Student: A phenylalanine sits on a helix at this site, offering its ring to a binder. The target is a DUF7674 domain-containing protein from Spirosoma: MRTTIDQTNLRQLLAEQIPEAAATFKALPGGTSVFVTLHKLCEVTSVLAHQNRFRAVKHCLLAAEDLLLHAEPRISNAVCSVYVFQLSRLLDKRDARAEVIHYLLPKALRAEYRRQITSCLP

The starting design is a 68-residue minibinder: MEEEEEDDEERRRRRRRRAARFLRRKIRQLEQYLRKLEASGDDSPLGQEEKRLVRLYIRMKKRYLREL

Backbone model:
């Protein structure tokens, strides 16, 4: 059934995996690109994090992890270039919110975050 | 003791140089992608929004590069 996530099923998968934002992803036009869709995921994650809705943030992180691990290369590359890049803004604040998000990070996203911030590591 | 501090500083500088090389490569990849989008001739609202966002990400990554 679903063994490869591509542009045609990306919106629906995100709506299913992130119930708190299902309407947002369903509202995206059918031709919305991978890049734009992952930018929207960044916006959704940021809004939920600023609302302290961390169960919903975890759903976003798990969806992004699934994309990184199981989607076609164009999508997984966009997770790195768009999603993890923007997520670092939240993680680098070193406040209580950042600590929770650090705790919630799945394994592959955490590894990519660490790779992108190597210039900041001690 | 000054030698240990200098070694730490050199290690940080090497990490910064590696990070800069990696970031420059990613910026070049985005610039290549943008050229493909521009060559496609897609002037629809969705195509225009994608190009706008790709340009934005290029600018943000270039800003990070300057701050390394």

How do they meet?

Tutor: That ring is target Phe85, and Tyr57, Met60 and Lys61 of the binder's second helix gather around it. The same helix also covers target Phe35 and His39. Every structure and binding effect we discuss is computed, with no laboratory measurement behind it.

Student: What happens with binder Met60 to Gly, in the second helix?

Tutor: Predicted binding is far weaker. Met60 rests against target Phe85, and with glycine the binder cannot be placed reliably. Losing a side chain and loosening the helix may be more than this particular interface can bear.

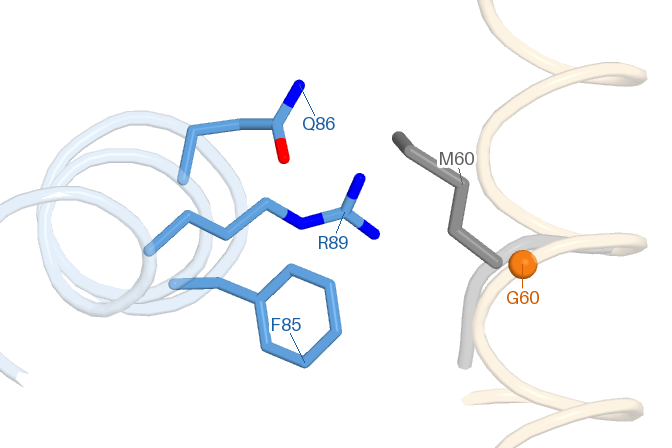
Binder Met60 to Gly, with the old side chain in gray, the new residue in orange, and target Phe85, Gln86 and Arg89 in blue. Dashes in these pictures mark polar contacts in a single prediction; the text follows the consensus of the predictions, so the two can differ.

Student: And binder Ala19 to Leu, in the first helix?

Tutor: It scores far below the starting design. Alanine sits against target Ser119, while the leucine variant has no dependable bound arrangement. The larger, branched side chain may not fit there.

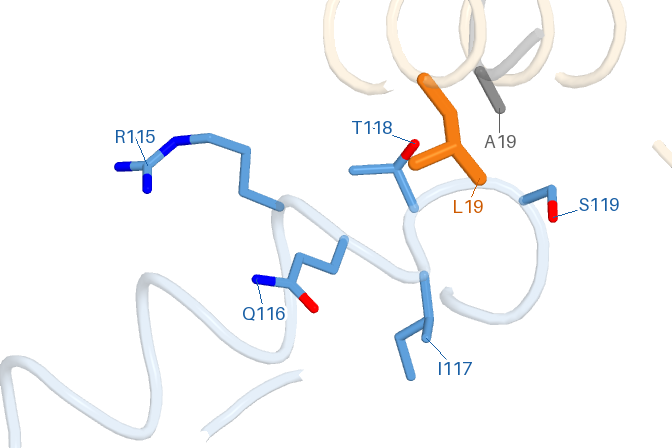
Binder Ala19 to Leu, beside the target stretch from Arg115 to Ser119.

Student: What about binder Phe22 to Met in the first helix, with Lys61 to Tyr and Tyr64 to Arg in the second?

Tutor: This variant comes out ahead in the prediction and becomes the incumbent, the design that further substitutions build on. Met22 keeps the contact with target Arg115 and adds Gln116. Tyr61 retains lysine's hydrogen bond to the target Ser81 backbone and its contact with Phe85, while also lying against Ser81. Where Tyr64 only grazes the target, Arg64 leans on Phe85 and hydrogen bonds to Ser88, plausibly suiting its long stem and polar tip. Binder Lys26 and Leu30 also gain contacts with target Ser81 and Phe35, respectively. No single substitution can take the credit.

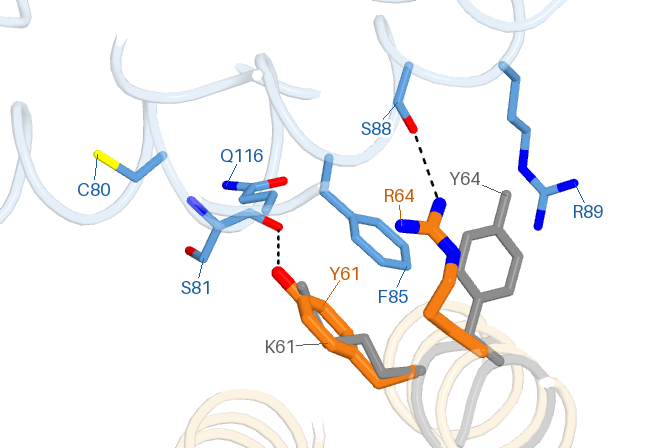
Binder Lys61 to Tyr and Tyr64 to Arg, near target Ser81, Phe85, Ser88 and Arg89.

Student: How does binder Val54 to Ala fare, in the second helix?

Tutor: It ranks far lower than the incumbent. Valine presses against target Phe35, which alanine scarcely reaches. Other contacts go too: binder Lys26 with target Ser81, Leu30 with Phe35, and Tyr57 with Phe85. Valine's nonpolar bulk seems to help seat the whole binder.

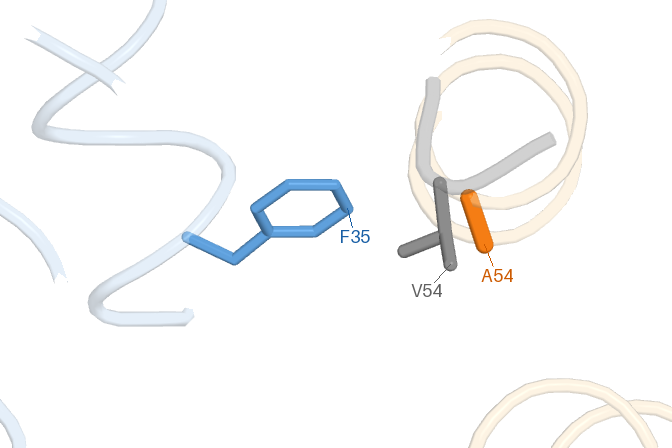
Binder Val54 to Ala, next to target Phe35.

Student: Suppose the binder takes Asp8 to Met and Met22 to Thr in the first helix, plus Tyr61 to Leu.

Tutor: That is predicted to diminish binding greatly. Asp8 has no lasting target contact, but Met22 touches target Arg115 and Gln116, and Tyr61 engages Ser81 and Phe85. No convincing complex emerges for the variant. Leucine's side chain cannot hydrogen bond to Ser81, which is one possible cause among the three changes.

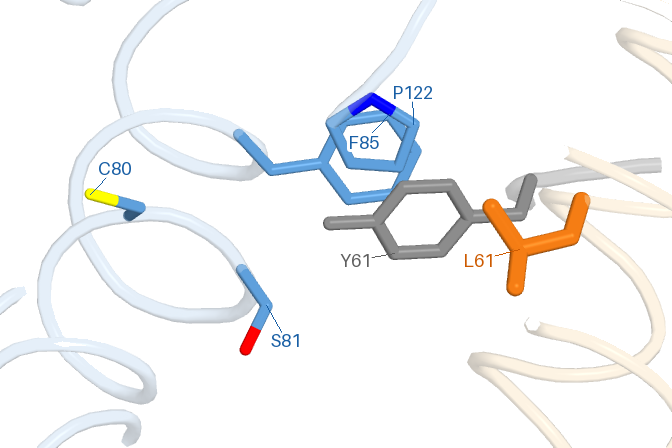
Binder Tyr61 to Leu, with target Cys80, Ser81, Phe85 and Pro122.

Student: What of binder Leu46 to Phe and Glu50 to Trp in the second helix, with Leu68 to Gln at the tail?

Tutor: Together they score far below the incumbent. Beforehand, Leu46 meets target Gly31 and Thr32, Glu50 hydrogen bonds to Ser33 and touches Val36, and Leu68 meets Thr118. Afterward, the binder's position is uncertain. Bulky rings may crowd that target loop, and losing glutamate's hydrogen bond could contribute.

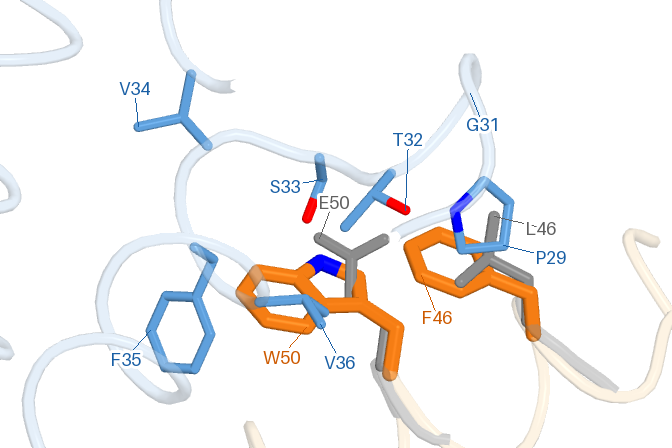
Binder Glu50 to Trp and Leu46 to Phe, overlaid on the earlier design's pose near target Gly31, Thr32, Ser33 and Val36.

Student: And binder Arg64 to Met alone?

Tutor: Predicted binding is much weaker. Methionine still lies on target Phe85, but the hydrogen bond to Ser88 is gone, and binder Lys26 and Tyr61 no longer nestle against target Ser81. New contacts from binder Arg12 to target Pro122 and from Tyr57 to Gln86 do not compensate. This suggests that arginine's polar tip matters.

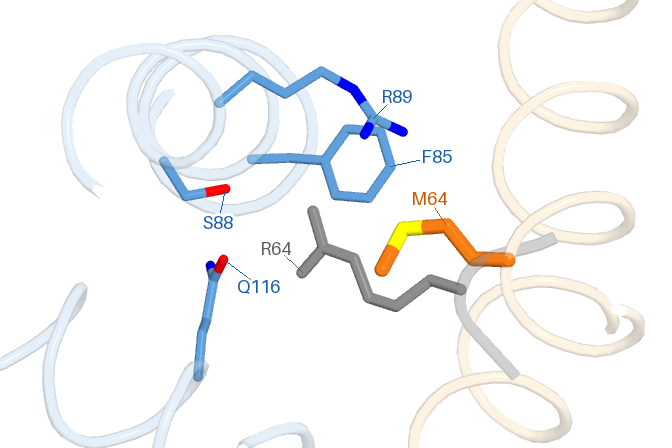
Binder Arg64 to Met, among target Phe85, Ser88, Arg89 and Gln116.

Student: How about binder Gln29 to Glu in the first helix, with Gln48 to Arg and Tyr61 to His in the second?

Tutor: The variant comes out behind in the prediction. Positions 29 and 48 make no persistent target contact before or after. His61 keeps a ring on target Phe85 but loses Ser81, hydrogen bond included, perhaps because it is shorter than tyrosine. Binder Leu46 also parts from target Thr32. The other substitutions could still contribute indirectly.

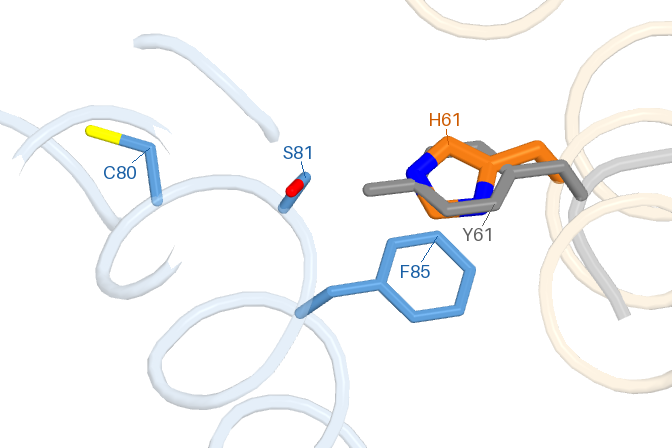
Binder Tyr61 to His, beside target Cys80, Ser81 and Phe85.

Student: What does binder Tyr61 to Glu do by itself?

Tutor: It is predicted to diminish binding sharply, leaving no trustworthy placement. Glutamate has no ring to set against target Phe85 and, when charged, cannot donate a hydrogen bond to the Ser81 backbone. It probably fills neither of tyrosine's roles.

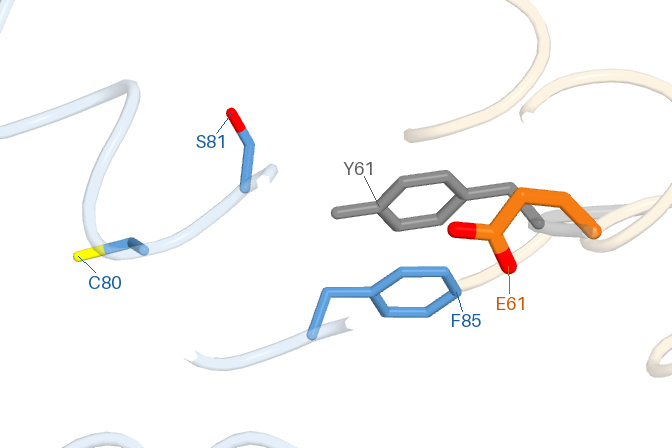
Binder Tyr61 to Glu, with target Cys80, Ser81 and Phe85.

Student: And binder Tyr33 to Glu in the first helix, together with Tyr61 to Phe and Leu68 to Ala?

Tutor: That ranks far lower, with no reliable model of the complex. In the incumbent, Tyr33 touches target Phe35 and Leu68 touches Thr118, and both replacements offer less nonpolar surface. Phe61 keeps a ring but lacks the hydroxyl for bonding to target Ser81. Any of these losses could matter.

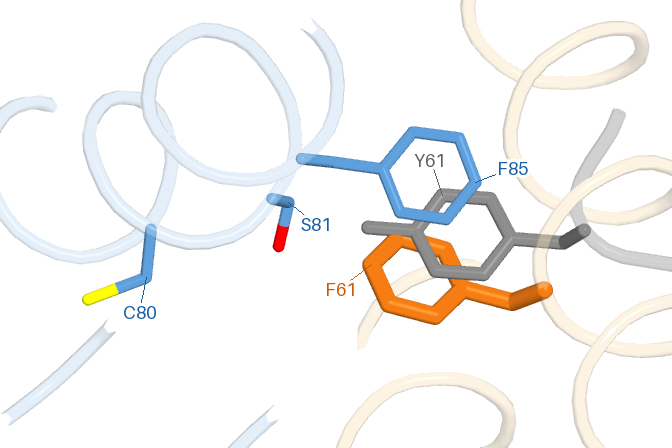
Binder Tyr61 to Phe, near target Cys80, Ser81 and Phe85.

Student: What follows from just binder Glu50 to Arg?

Tutor: Predicted binding is far weaker. Glutamate hydrogen bonds to target Ser33 and rests on Val36, whereas the arginine variant finds no clear seat. Arginine is longer, oppositely charged and a hydrogen bond donor, so this spot may prefer a smaller acceptor.

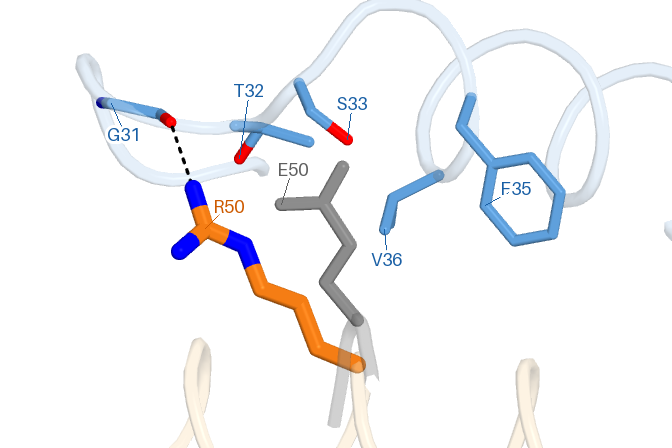
Binder Glu50 to Arg, beside target Thr32, Ser33, Phe35 and Val36.

Student: What about Arg15 to Thr, Arg16 to Leu and Met22 to Asp, all in the binder's first helix?

Tutor: The variant scores about level with the incumbent, which stays. Arg15's hydrogen bond to the target Leu121 backbone gives way to a faint touch on Thr118, and position 16 loses its glancing contact with Cys120. Asp22 trades methionine's contacts with target Arg115 and Gln116 for a salt bridge to Arg115. Gains and losses may cancel, or these positions may matter little.

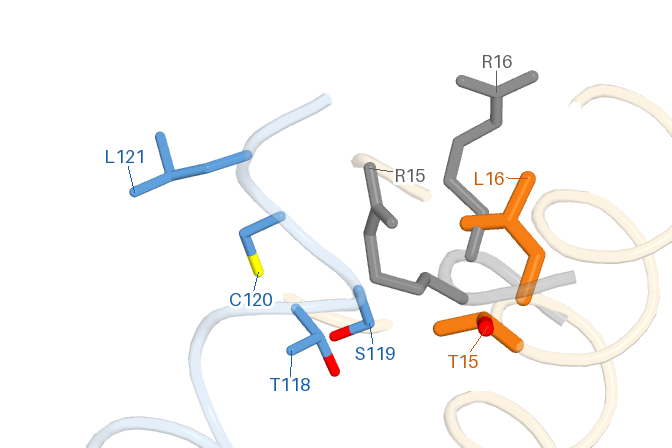
Binder Arg15 to Thr and Arg16 to Leu, along target Thr118, Ser119, Cys120 and Leu121.

Student: And binder Met60 to Gly, this time on the incumbent?

Tutor: Here it is predicted to boost binding, and this variant becomes the incumbent. Methionine contacts target Phe85 and Gln86, while glycine only skims Phe85. Binder Ala19 gains contact with target Ser119, and binder Leu30 loses target Phe35. Those contacts do not explain the gain. Since the same substitution ranks far lower in the starting design, perhaps Tyr61 and Arg64 now hold Phe85 well enough to make methionine dispensable.

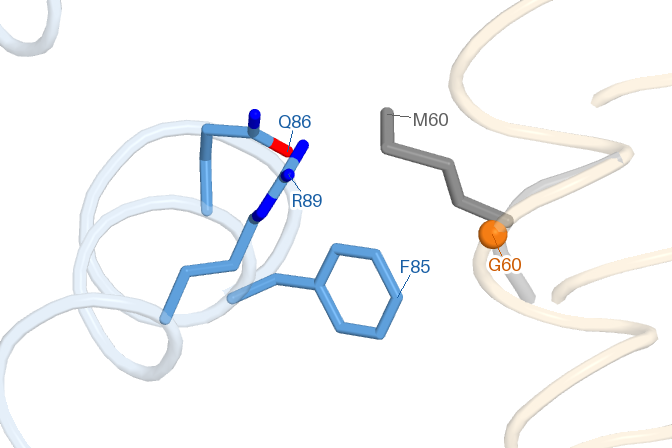
Binder Met60 to Gly, with target Phe85, Gln86 and Arg89.

Student: How does binder Arg15 to Ala do, with Leu53 to Met and Tyr61 to Asn in the second helix?

Tutor: It comes out far behind in the prediction, without a credible bound structure. Arg15 hardly reaches the target in this incumbent, but Leu53 sits against target His39, and Tyr61 links Ser81 and Phe85. Asparagine may be too short to span those two, though its effect is not isolated.

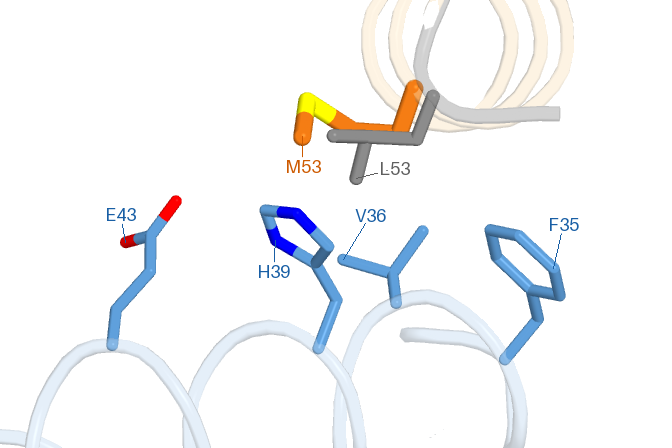
Binder Leu53 to Met, near target Phe35, Val36, His39 and Glu43.

Student: What happens with binder Leu23 to Tyr, in the first helix?

Tutor: It ranks lower. Leucine has no consistent target contact, while tyrosine lies against target Gln116 and hydrogen bonds to its backbone. Binder Met22 also reaches Gln116, and binder Tyr57 and Arg64 add hydrogen bonds to target Gln86 and the Phe85 backbone. Binder Ala19, however, loses target Ser119. The contacts give no clear explanation, and more of them need not mean stronger predicted binding.

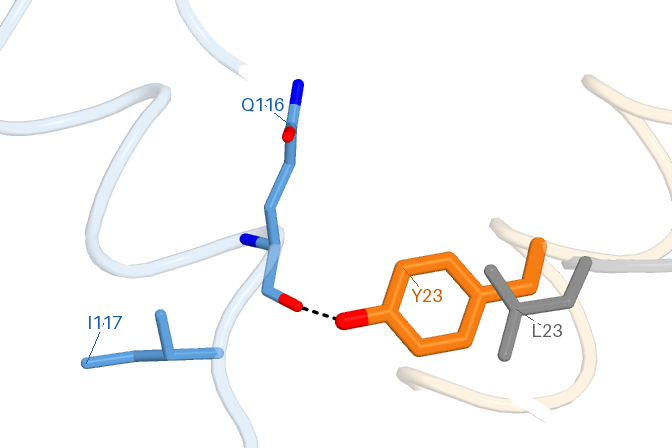
Binder Leu23 to Tyr, beside target Gln116 and Ile117.

Student: And binder Ala19 to Ser, Leu46 to Met and Leu68 to Ile?

Tutor: Predicted binding is essentially unchanged, so the incumbent stays. Ser19, still small, keeps the contact with target Ser119. Met46 reaches target Pro29, where leucine only brushes Gly31 and Thr32. Position 68 remains at the fringe of target Ser119 and Cys120, and binder Arg15 picks up target Thr118. These edges appear to tolerate mild changes.

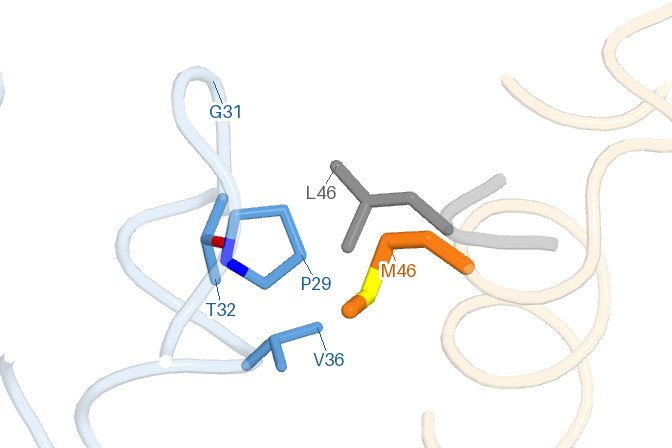
Binder Leu46 to Met, with target Pro29, Gly31, Thr32 and Val36.

Student: Which design ranks highest overall?

Tutor: The one carrying Phe22 to Met, Met60 to Gly, Lys61 to Tyr and Tyr64 to Arg. It scores far above the start, and its interface is predicted with confidence. Its sequence is: MEEEEEDDEERRRRRRRRAARMLRRKIRQLEQYLRKLEASGDDSPLGQEEKRLVRLYIRGYKRRLREL

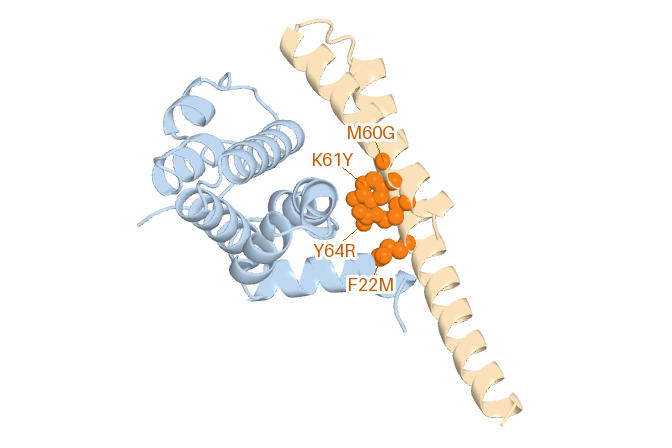
The whole final complex, with the target pale blue, the binder pale orange, and side chains that differ from the start as orange spheres.

Student: So what does this target want from a binder?

Tutor: The predictions favor a helix that covers target Phe35 and Phe85, with hydrogen bonds at either end. Binder Tyr57 spans both rings and bonds to target His39, though no variant tests it. At one end, the favored residues are a nonpolar Val54 against target Phe35 and an acceptor, Glu50, for target Ser33, with binder Tyr33 and Leu53 adding nearby contacts. At the other, they are long side chains that both lie on Phe85 and donate a hydrogen bond: Tyr61 to the target Ser81 backbone and Arg64 to target Ser88.

The predictions also favor a small residue at binder position 19, and glycine at 60 only in the design already carrying Met22, Tyr61 and Arg64. They argue against shrinking Val54, placing arginine at 50 or tyrosine at 23, removing the polar tip at 64, or replacing Tyr61 with a side chain that cannot do both of its jobs.